Q: The target is a GNAT family N-acetyltransferase from Cyanophyceae, and the binder is a nanobody. Both are numbered straight along the chains shown, so the nanobody numbers follow no antibody scheme.
Target: MKLEIITERMQLSPVTEADTDELHQLWTQPEIRKYLWDDRIIEASQTQQIVTQSISAFSDREYGLWLARLLNTKPLIGFCGYWPFFEPPQIQLIYGLSPQYWGRGLATEMARAAIDYGFQEWGFKVICASTDVPNKASIAVIKRLGMTYQKQEEINGKETIFYQLNRN
Starting nanobody: QVQLQESGGGLVQPGGSLRLSCTASESISKLARMGWYRQISGKERELVARIYTRDGSTDYSDSVKGRFTITRDNTKNTVYLQMNSLKRGDTAVYYCNALRDEKLINIEIWGQGTQVTVSS

Co-folded model of the target and the binder:
Amino acid sequence: MKLEIITERMQLSPVTEADTDELHQLWTQPEIRKYLWDDRIIEASQTQQIVTQSISAFSDREYGLWLARLLNTKPLIGFCGYWPFFEPPQIQLIYGLSPQYWGRGLATEMARAAIDYGFQEWGFKVICASTDVPNKASIAVIKRLGMTYQKQEEINGKETIFYQLNRN
Amino acid sequence: QVQLQESGGGLVQPGGSLRLSCTASESISKLARMGWYRQISGKERELVARIYTRDGSTDYSDSVKGRFTITRDNTKNTVYLQMNSLKRGDTAVYYCNALRDEKLINIEIWGQGTQVTVSS
Repeated sequence: MKLEIITERMQLSPVTEADTDELHQLWTQPEIRKYLWDDRIIEASQTQQIVTQSISAFSDREYGLWLARLLNTKPLIGFCGYWPFFEPPQIQLIYGLSPQYWGRGLATEMARAAIDYGFQEWGFKVICASTDVPNKASIAVIKRLGMTYQKQEEINGKETIFYQLNRN
Repeated sequence: QVQLQESGGGLVQPGGSLRLSCTASESISKLARMGWYRQISGKERELVARIYTRDGSTDYSDSVKGRFTITRDNTKNTVYLQMNSLKRGDTAVYYCNALRDEKLINIEIWGQGTQVTVSS
């Protein structure tokens, strides 16, 4: 099974234990934590827990996170993948990019690669994504990916909008 | 941190009924799910019943289906377990459990437990 993903401009690699500190720094940036973490600064141990869970989930072909870097570079610029959200859990496409790389189509490129992988390698028939209604940037990427509106629902006191993409 | 307080345990004869209550220190509409587990002496803690906040759906262990019913009352921040047709094998410490959904992290919360004894 091929776990690495190469796009036009990026390498997407499954998260490893060695990536924990760099991922934690990414996830605590104000622009990223705003919607991903409801503006909380999560603990490093919580990031470690997620990394460990992702490694296990990749082994089972169920879900997991890739870390994004520009080709032939070392700095972490973003992440994407699939993660169980909500109760009961539903697998959701997620992605994020450091703000200095916004506006270049990189989030869409990264997410499209994860979508193709999910359809081709994991055999997903439907891919779902959701976001807080005020998160216009995430909605714009979702629409560029060709995902279609599914529903809007209040979850834990927040209005959440859901989109989906069917395999063709 | 959210606190859970159980009540309603006690001694009951086989065939009898009890109603357990679990009250949360915050609005239960903000907890992703609540439920009941039990620990029968000498065994590991096991699921009894749970209810999901999002759609109100429920799960029951096979050993209690048809006899136990979980319900919630958002105005009282309380989840109930109605236990009917009790058997000696239902003797256990019953624990309230809740899940707080924190995005990619789930936080599990436990009560202190309440004893249910089914005895002649």
How does the starting design sit?

A: Mostly on its third loop, CDR3. The nanobody's Leu104 fills a greasy pocket of target residues Trp27, Trp37, Ile50, Trp83 and Phe85, and its Ile105 lies beside it on Trp37, Gln46 and Ile50. Nearby, the nanobody's Glu102 pairs with the target's Arg40, and its Lys103 with Asp38. At the other edge, Arg33 in CDR1 and Arg54 in CDR2 pair with the target's Glu87 and Glu153. All of this, poses and binding effects alike, is calculated; nothing here has been measured.

Q: The first variant makes two swaps, Ser29 to Arg and Glu102 to Ile. Ser29, in CDR1, only grazes the target's Asn156, while Glu102 has its salt bridge with Arg40. Is binding to the target worse or better with the pair?

A: Better, by prediction, so this variant becomes the parent. Arg29 now forms a salt bridge with the target's Glu154 and a backbone hydrogen bond with Gly157. Ile102 gives up the charge pair and rests on Trp37 and Arg40. A positive charge facing an acidic residue, and a greasy side chain on a tryptophan, both plausibly help, but the two effects can't be separated.

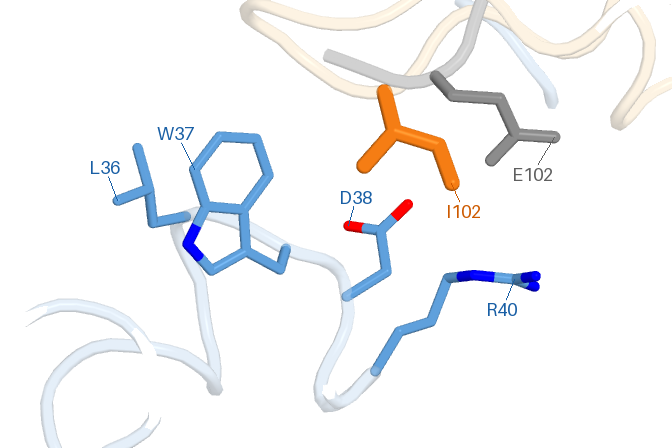
Glu102 to Ile in the nanobody, old side chain gray and new one orange, near the target's Trp37, Asp38 and Arg40 in blue. These views use one predicted model apiece and draw its polar contacts as dashes; the text follows the consensus of the predictions, so the two can differ.

Q: Next, Arg29 to His together with Arg33 to Ile. Arg29 holds Glu154 and Gly157, and Arg33 now sits just within reach of Glu87. Identify the impact of these swaps on the binding strength of this binder.

A: Predicted binding strength decreases sharply, and the parent stays. The model finds no dependable placement for this variant, so there are no new contacts to read. Losing positive charge beside the acidic Glu154 and Glu87 is a likely reason, though which swap matters more is unknown.

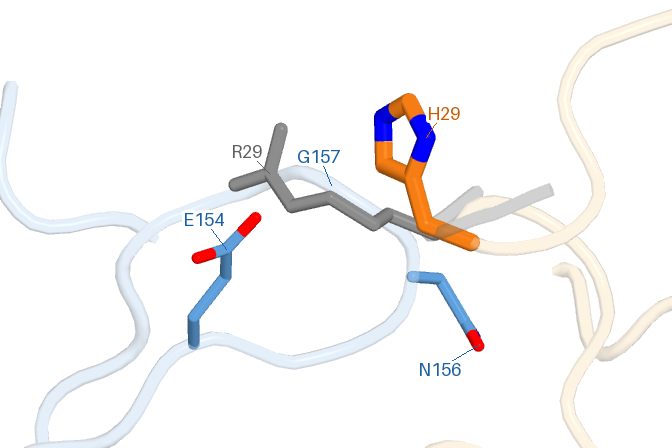
Arg29 to His in the nanobody, beside the target's Glu154, Asn156 and Gly157.

Q: Now a single swap in CDR2, Arg54 to Lys. Arg54 pairs with Glu153, hydrogen-bonds to Gln90 and rests on Ile155, with the like-charged Lys151 close by. Would this variant bind the target weaker than the parent, or stronger?

A: Weaker, most likely, and the parent is kept. Lys54 keeps the salt bridge with Glu153 and the contact with Ile155, but the hydrogen bond to Gln90 is gone. Lysine matches arginine's charge yet has fewer groups for hydrogen bonding, which probably accounts for some of the loss.

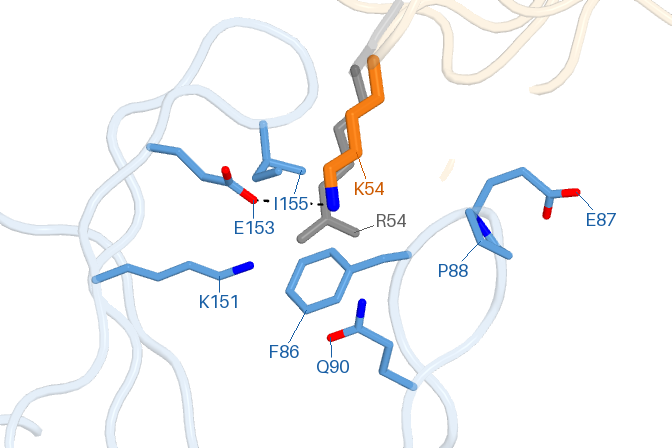
Arg54 to Lys in the nanobody, near the target's Gln90, Lys151, Glu153 and Ile155.

Q: In CDR3, Ile105 to Thr. Ile105 lies against Trp37, Gln46 and Ile50. State whether this swap is favourable or unfavourable for binding.

A: Unfavourable, the model suggests, so the parent doesn't change. Thr105 still touches Trp37 and Ile50 but loses Gln46, and neighbouring Asp101 loses its hydrogen bonds to Phe86 and Asn156. Threonine is smaller and more polar than isoleucine, so it probably covers this greasy surface less well.

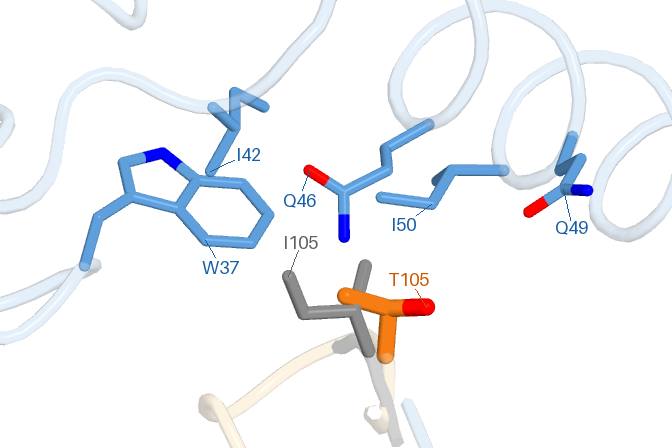
Ile105 to Thr in the nanobody, by the target's Trp37, Gln46 and Ile50.

Q: Two more in CDR3: Arg100 to Leu and Ile107 to Ala. Arg100 sits near Arg40, a like charge, and Ile107 makes only slight contact with Gln46. True or false: this variant binds the target less tightly than the parent does.

A: True, it is expected to bind far less tightly, and the parent stands. No trustworthy pose comes out. The old contacts don't explain the size of the loss, since removing a charge that faces Arg40 might have seemed harmless.

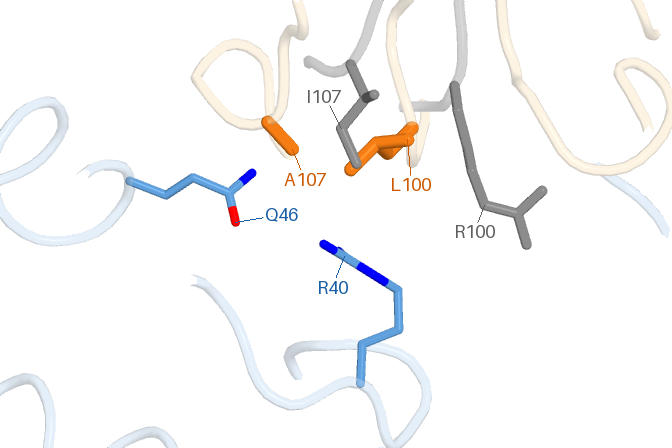
Arg100 to Leu and Ile107 to Ala in the nanobody, near the target's Arg40 and Gln46.

Q: What about Leu31 to Phe with Leu104 to Phe? Leu31 is at the fringe, near Asn156. Leu104 is buried among Trp27, Trp37, Ile50, Leu65, Trp83, Phe85 and Ile94. Is binding worse or better?

A: Worse, according to the prediction, so the parent is unchanged. Phe104 keeps every one of those contacts and adds Leu36, while Phe31 stays at the fringe. Lys103, next door, loses its hydrogen bond to the backbone of Tyr35. The bulkier ring may crowd the pocket, but with two swaps made together that remains tentative.

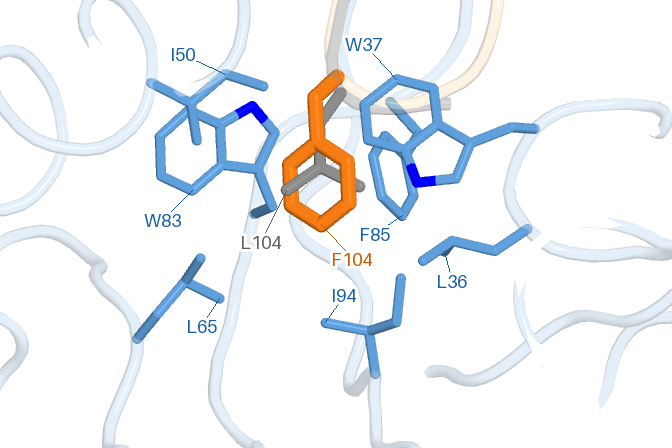
Leu104 to Phe in the nanobody, among the target's Trp37, Ile50, Leu65, Trp83, Phe85 and Ile94.

Q: Then Asp101 to Met, alone. Asp101's side chain hydrogen-bonds to the backbone of Phe86, and its own backbone bonds to Asn156. Identify the impact on binding strength.

A: Binding strength increases in the prediction, and Met101 joins the parent. Both hydrogen bonds go, and Met101 instead lies on Phe86 and Glu87, while Ile105 picks up Ile42. A greasy, uncharged side chain probably suits Phe86 better than an acid does, especially with the acidic Glu87 alongside.

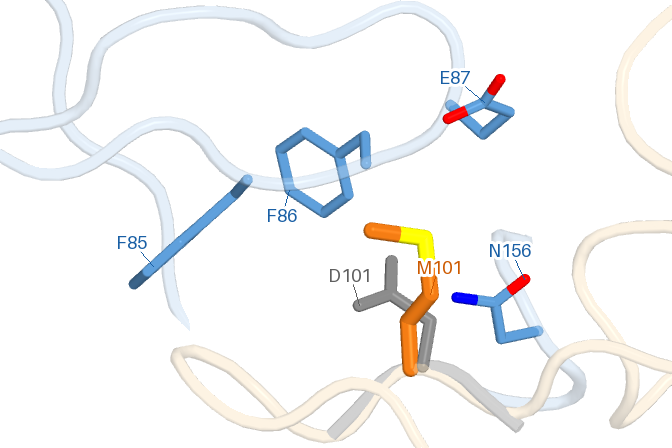
Asp101 to Met in the nanobody, near the target's Phe86, Glu87 and Asn156.

Q: From that parent, Arg100 to Trp and Ile105 to Arg. Arg100 is still close to Arg40, and Ile105 covers Trp37, Ile42 and Gln46. Would this variant bind weaker than the parent, or stronger?

A: Weaker, most likely, and by a wide margin; the parent holds. The model can't place the variant reliably. Putting a charged arginine where isoleucine met a largely greasy surface is the likelier problem, although the tryptophan's share is unknown.

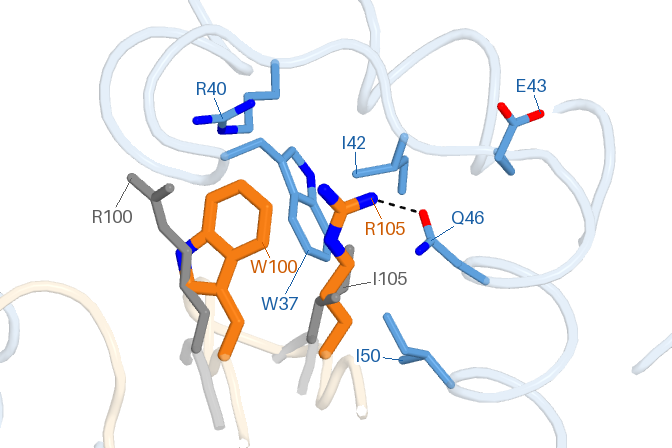
Arg100 to Trp and Ile105 to Arg in the nanobody, near the target's Trp37, Arg40, Ile42 and Gln46.

Q: Arg54 to Lys comes back, this time with Ile102 to Thr. Arg54 holds Glu153 and Gln90, and Ile102 rests on Trp37, Asp38 and Arg40. Favourable or unfavourable?

A: Strongly unfavourable, as modelled, so the parent remains. Again no pose can be relied on. Arg54 to Lys was already predicted to weaken binding by itself in an earlier parent. Threonine's smaller, more polar side chain may add to that by covering Trp37 less well.

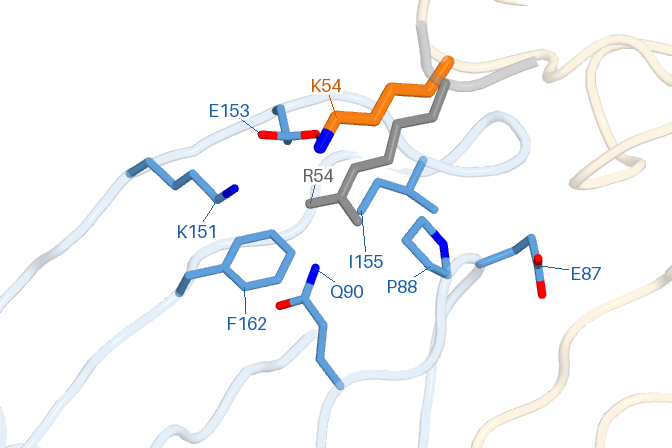
Arg54 to Lys in the nanobody, near the target's Gln90, Lys151, Glu153 and Ile155.

Q: Staying in CDR2, Tyr52 to Thr and Thr53 to Ile. Tyr52 leans on Glu87, and Thr53 has no lasting contact with the target. True or false: this variant binds the target less tightly than the parent does.

A: False; it is predicted to bind more tightly, and both swaps are carried forward. Thr52 still touches Glu87, and Ile53 still has no steady partner. The contacts therefore don't show where the gain comes from, or which swap brings it.

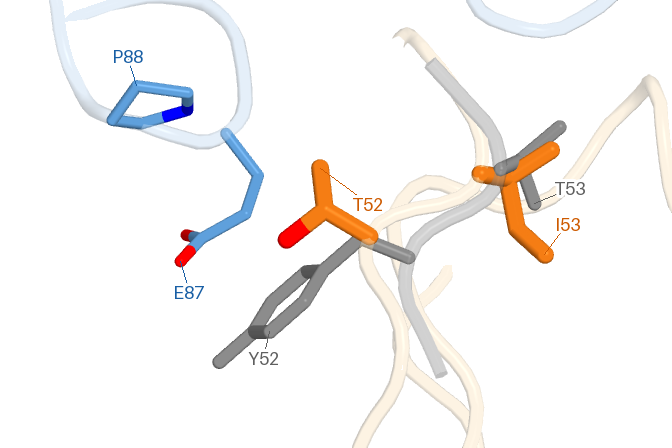
Tyr52 to Thr and Thr53 to Ile in the nanobody, near the target's Glu87 and Pro88.

Q: Arg54 to Lys once more, now with Leu104 to Gln. In this parent Arg54 pairs with Glu153 and touches Ile155, while Leu104 fills the pocket of Trp37, Ile50, Leu65, Trp83, Phe85 and Ile94. Is binding worse or better?

A: Worse, the prediction says, and the parent is retained. The binder shifts. Gln104 leaves the pocket for Phe86 and Ile155, with a backbone hydrogen bond to Phe86, and Lys54 has no steady contact. A polar glutamine probably has little to gain in so greasy a pocket, though the lysine may contribute too.

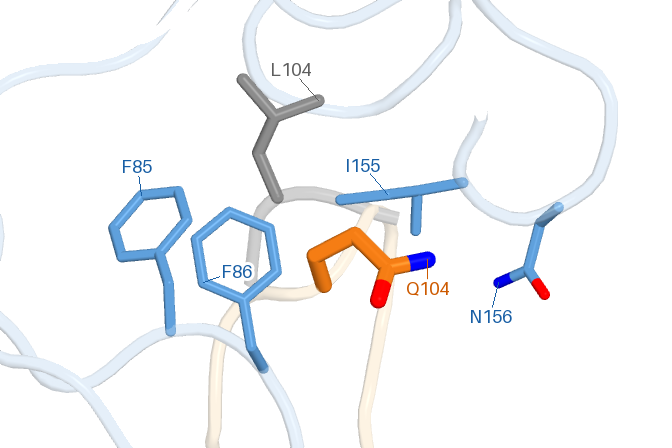
Leu104 to Gln in the nanobody, with the old binder laid onto the new pose, near the target's Phe85, Phe86 and Ile155.

Q: And Leu104 to Gln paired with Ile105 to Thr? These neighbours cover the greasy pocket and the patch of Trp37, Ile42 and Gln46 beside it. Identify the impact on binding strength.

A: Binding strength is expected to fall steeply, so the parent is untouched. The variant gets no credible pose. Both swaps replace greasy side chains with more polar ones at the centre of the interface, which fits the outcome without dividing the blame.

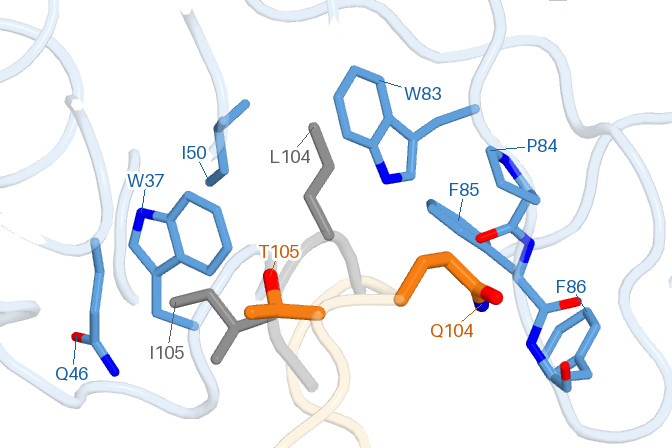
Leu104 to Gln and Ile105 to Thr in the nanobody, laid onto the earlier design's pose, near the target's Trp37, Gln46, Ile50, Trp83 and Phe85.

Q: Leu104 to Tyr, on its own. Leu104 still occupies that pocket. Would the variant bind weaker than the parent, or stronger?

A: Weaker, most likely, and the parent is kept. The modelled binder takes a different pose. Tyr104 touches Phe85, Phe86 and Ile155, hydrogen-bonds to Asp132 and makes a backbone hydrogen bond with Phe86. These contacts don't seem to repay the lost pocket, perhaps because tyrosine is bulkier and more polar than leucine.

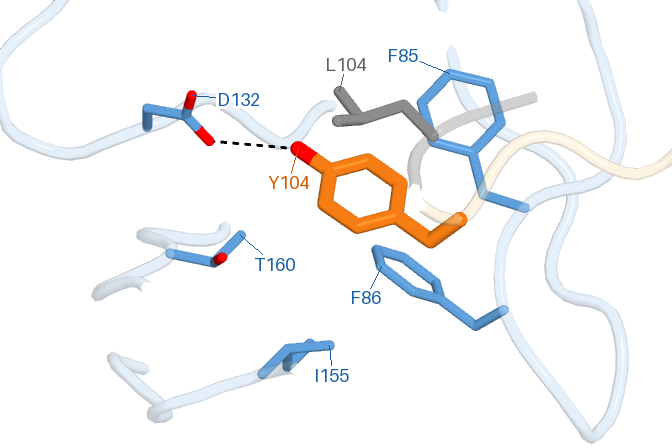
Leu104 to Tyr in the nanobody, with the old binder laid onto the new pose, near the target's Phe85, Phe86, Asp132 and Ile155.

Q: Now Arg29 to Thr with Ile105 to Trp. In this parent Arg29 keeps its backbone hydrogen bond with Gly157, and Ile105 covers Trp37, Ile42 and Gln46. Favourable or unfavourable?

A: Unfavourable, by the model's reckoning; the parent stays. The pose changes again. Trp105 enters the greasy pocket, touching Trp27, Leu36, Trp37, Ile50, Trp83, Phe85 and Ile94, while Thr29 holds nothing steadily. So many contacts don't explain a loss. Tryptophan's bulk may force a poorer overall fit, and losing Arg29's charge may also count.

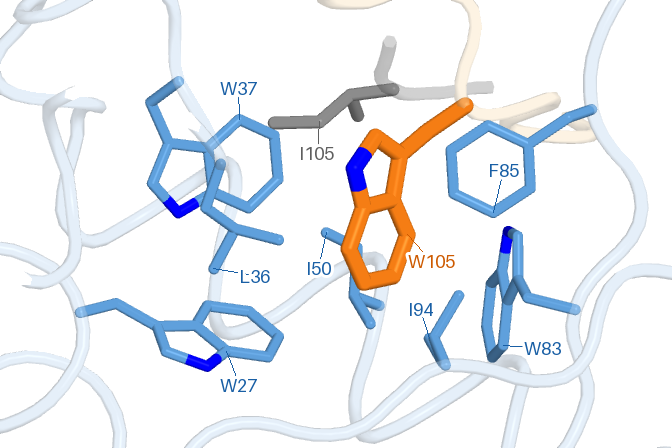
Ile105 to Trp in the nanobody, with the old binder laid onto the new pose, near the target's Trp27, Trp37, Ile50, Trp83 and Phe85.

Q: Thr52 to Asp and Ile105 to Gln come next. Thr52 touches Glu87, and Ile105 is on its usual patch. True or false: the variant binds less tightly than the parent.

A: True, much less tightly in the prediction, and the parent is unchanged. No pose is firm enough to interpret. Aspartate would bring a negative charge up to the acidic Glu87, and glutamine is a polar stand-in for isoleucine. Either could hurt.

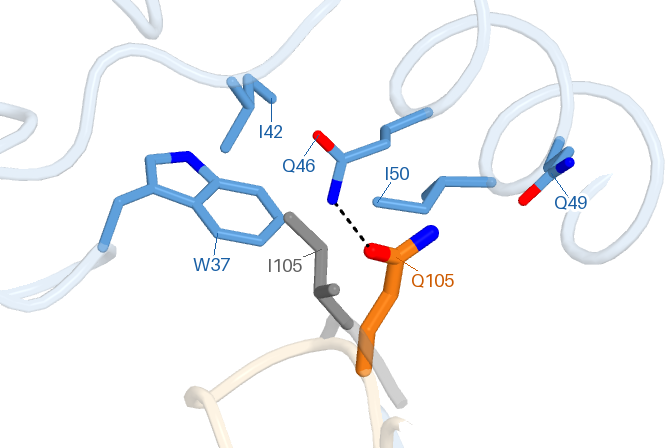
Ile105 to Gln in the nanobody, near the target's Trp37, Ile42, Gln46 and Ile50.

Q: Suppose both central residues stay greasy: Leu104 to Ile and Ile105 to Phe. Leu104 fills the pocket, and Ile105 covers the patch next to it. Is binding worse or better?

A: Far worse, as computed, so the parent remains. In a different pose, Phe105 takes the pocket, against Leu36, Trp37, Ile50, Trp83, Phe85 and Ile94. Ile104 moves to Phe85 and Phe86, with a backbone hydrogen bond to Phe86. The contacts alone don't account for so large a drop; it suggests that side-chain size and shape matter here as well as greasiness.

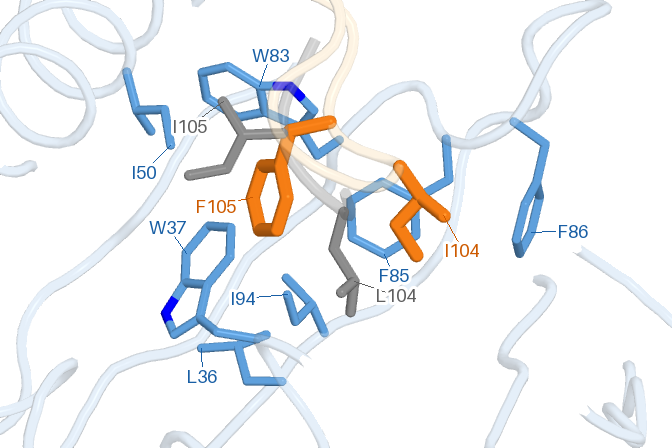
Leu104 to Ile and Ile105 to Phe in the nanobody, with the old binder laid onto the new pose, near the target's Trp37, Ile50, Trp83, Phe85 and Phe86.

Q: And Ile102 to Lys with Ile105 to Val? Ile102 rests on Trp37, Asp38 and Arg40, and Ile105 on Trp37, Ile42 and Gln46. Identify the impact on binding strength.

A: Binding strength is predicted to drop heavily, and the parent is kept. The model offers no pose worth reading. Lysine would place a positive charge near Arg40, a likely cost even with Asp38 nearby, and valine is slightly smaller than isoleucine. Their shares can't be told apart.

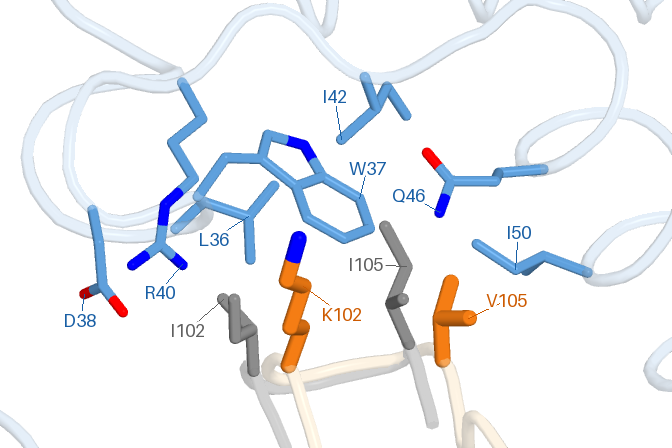
Ile102 to Lys and Ile105 to Val in the nanobody, near the target's Trp37, Asp38, Arg40, Ile42 and Gln46.

Q: That was the last variant. Which design comes out best?

A: The parent that carries Arg29, Thr52, Ile53, Met101 and Ile102. It is predicted to bind far better than the starting design, with moderate confidence in its modelled interface.
Best design: QVQLQESGGGLVQPGGSLRLSCTASESIRKLARMGWYRQISGKERELVARITIRDGSTDYSDSVKGRFTITRDNTKNTVYLQMNSLKRGDTAVYYCNALRMIKLINIEIWGQGTQVTVSS

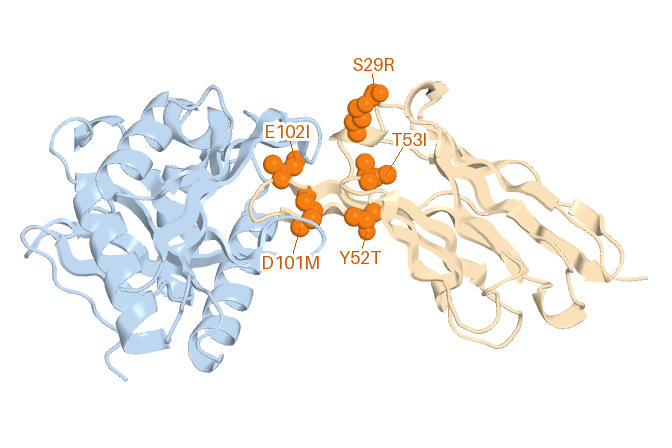
The whole complex, target in pale blue and nanobody in pale orange, with the side chains that differ from the start as orange spheres.

Q: So what does this target want from a binder?

A: The predictions favor a greasy centre with charged edges. Leucine at 104 suits the pocket of Trp37, Ile50, Leu65, Trp83, Phe85 and Ile94. Tyrosine alone there looks worse, and phenylalanine, glutamine and isoleucine fared badly in company with other swaps. Isoleucine at 105 suits Trp37, Ile42 and Gln46. Threonine alone weakens predicted binding, and no variant with arginine, glutamine, valine, phenylalanine or tryptophan there improved it.

Around that centre, methionine at 101 is favored over aspartate beside Phe86 and Glu87. Isoleucine at 102 seems to suit Trp37, but it arrived with Arg29, and threonine and lysine were tried there only alongside other swaps.

At the edge, the target's acidic residues call for positive charge. Arginine at 54, facing Glu153, is favored over lysine. Arginines at 29 and 33, near Glu154 and Glu87, look worth keeping, though neither was tested alone. Thr52 and Ile53 helped as a pair, for reasons the contacts don't reveal.

What to avoid, then, is polar or charged side chains at 104 and 105, large aromatic ones there even when they gain contacts, and negative charge close to Glu87.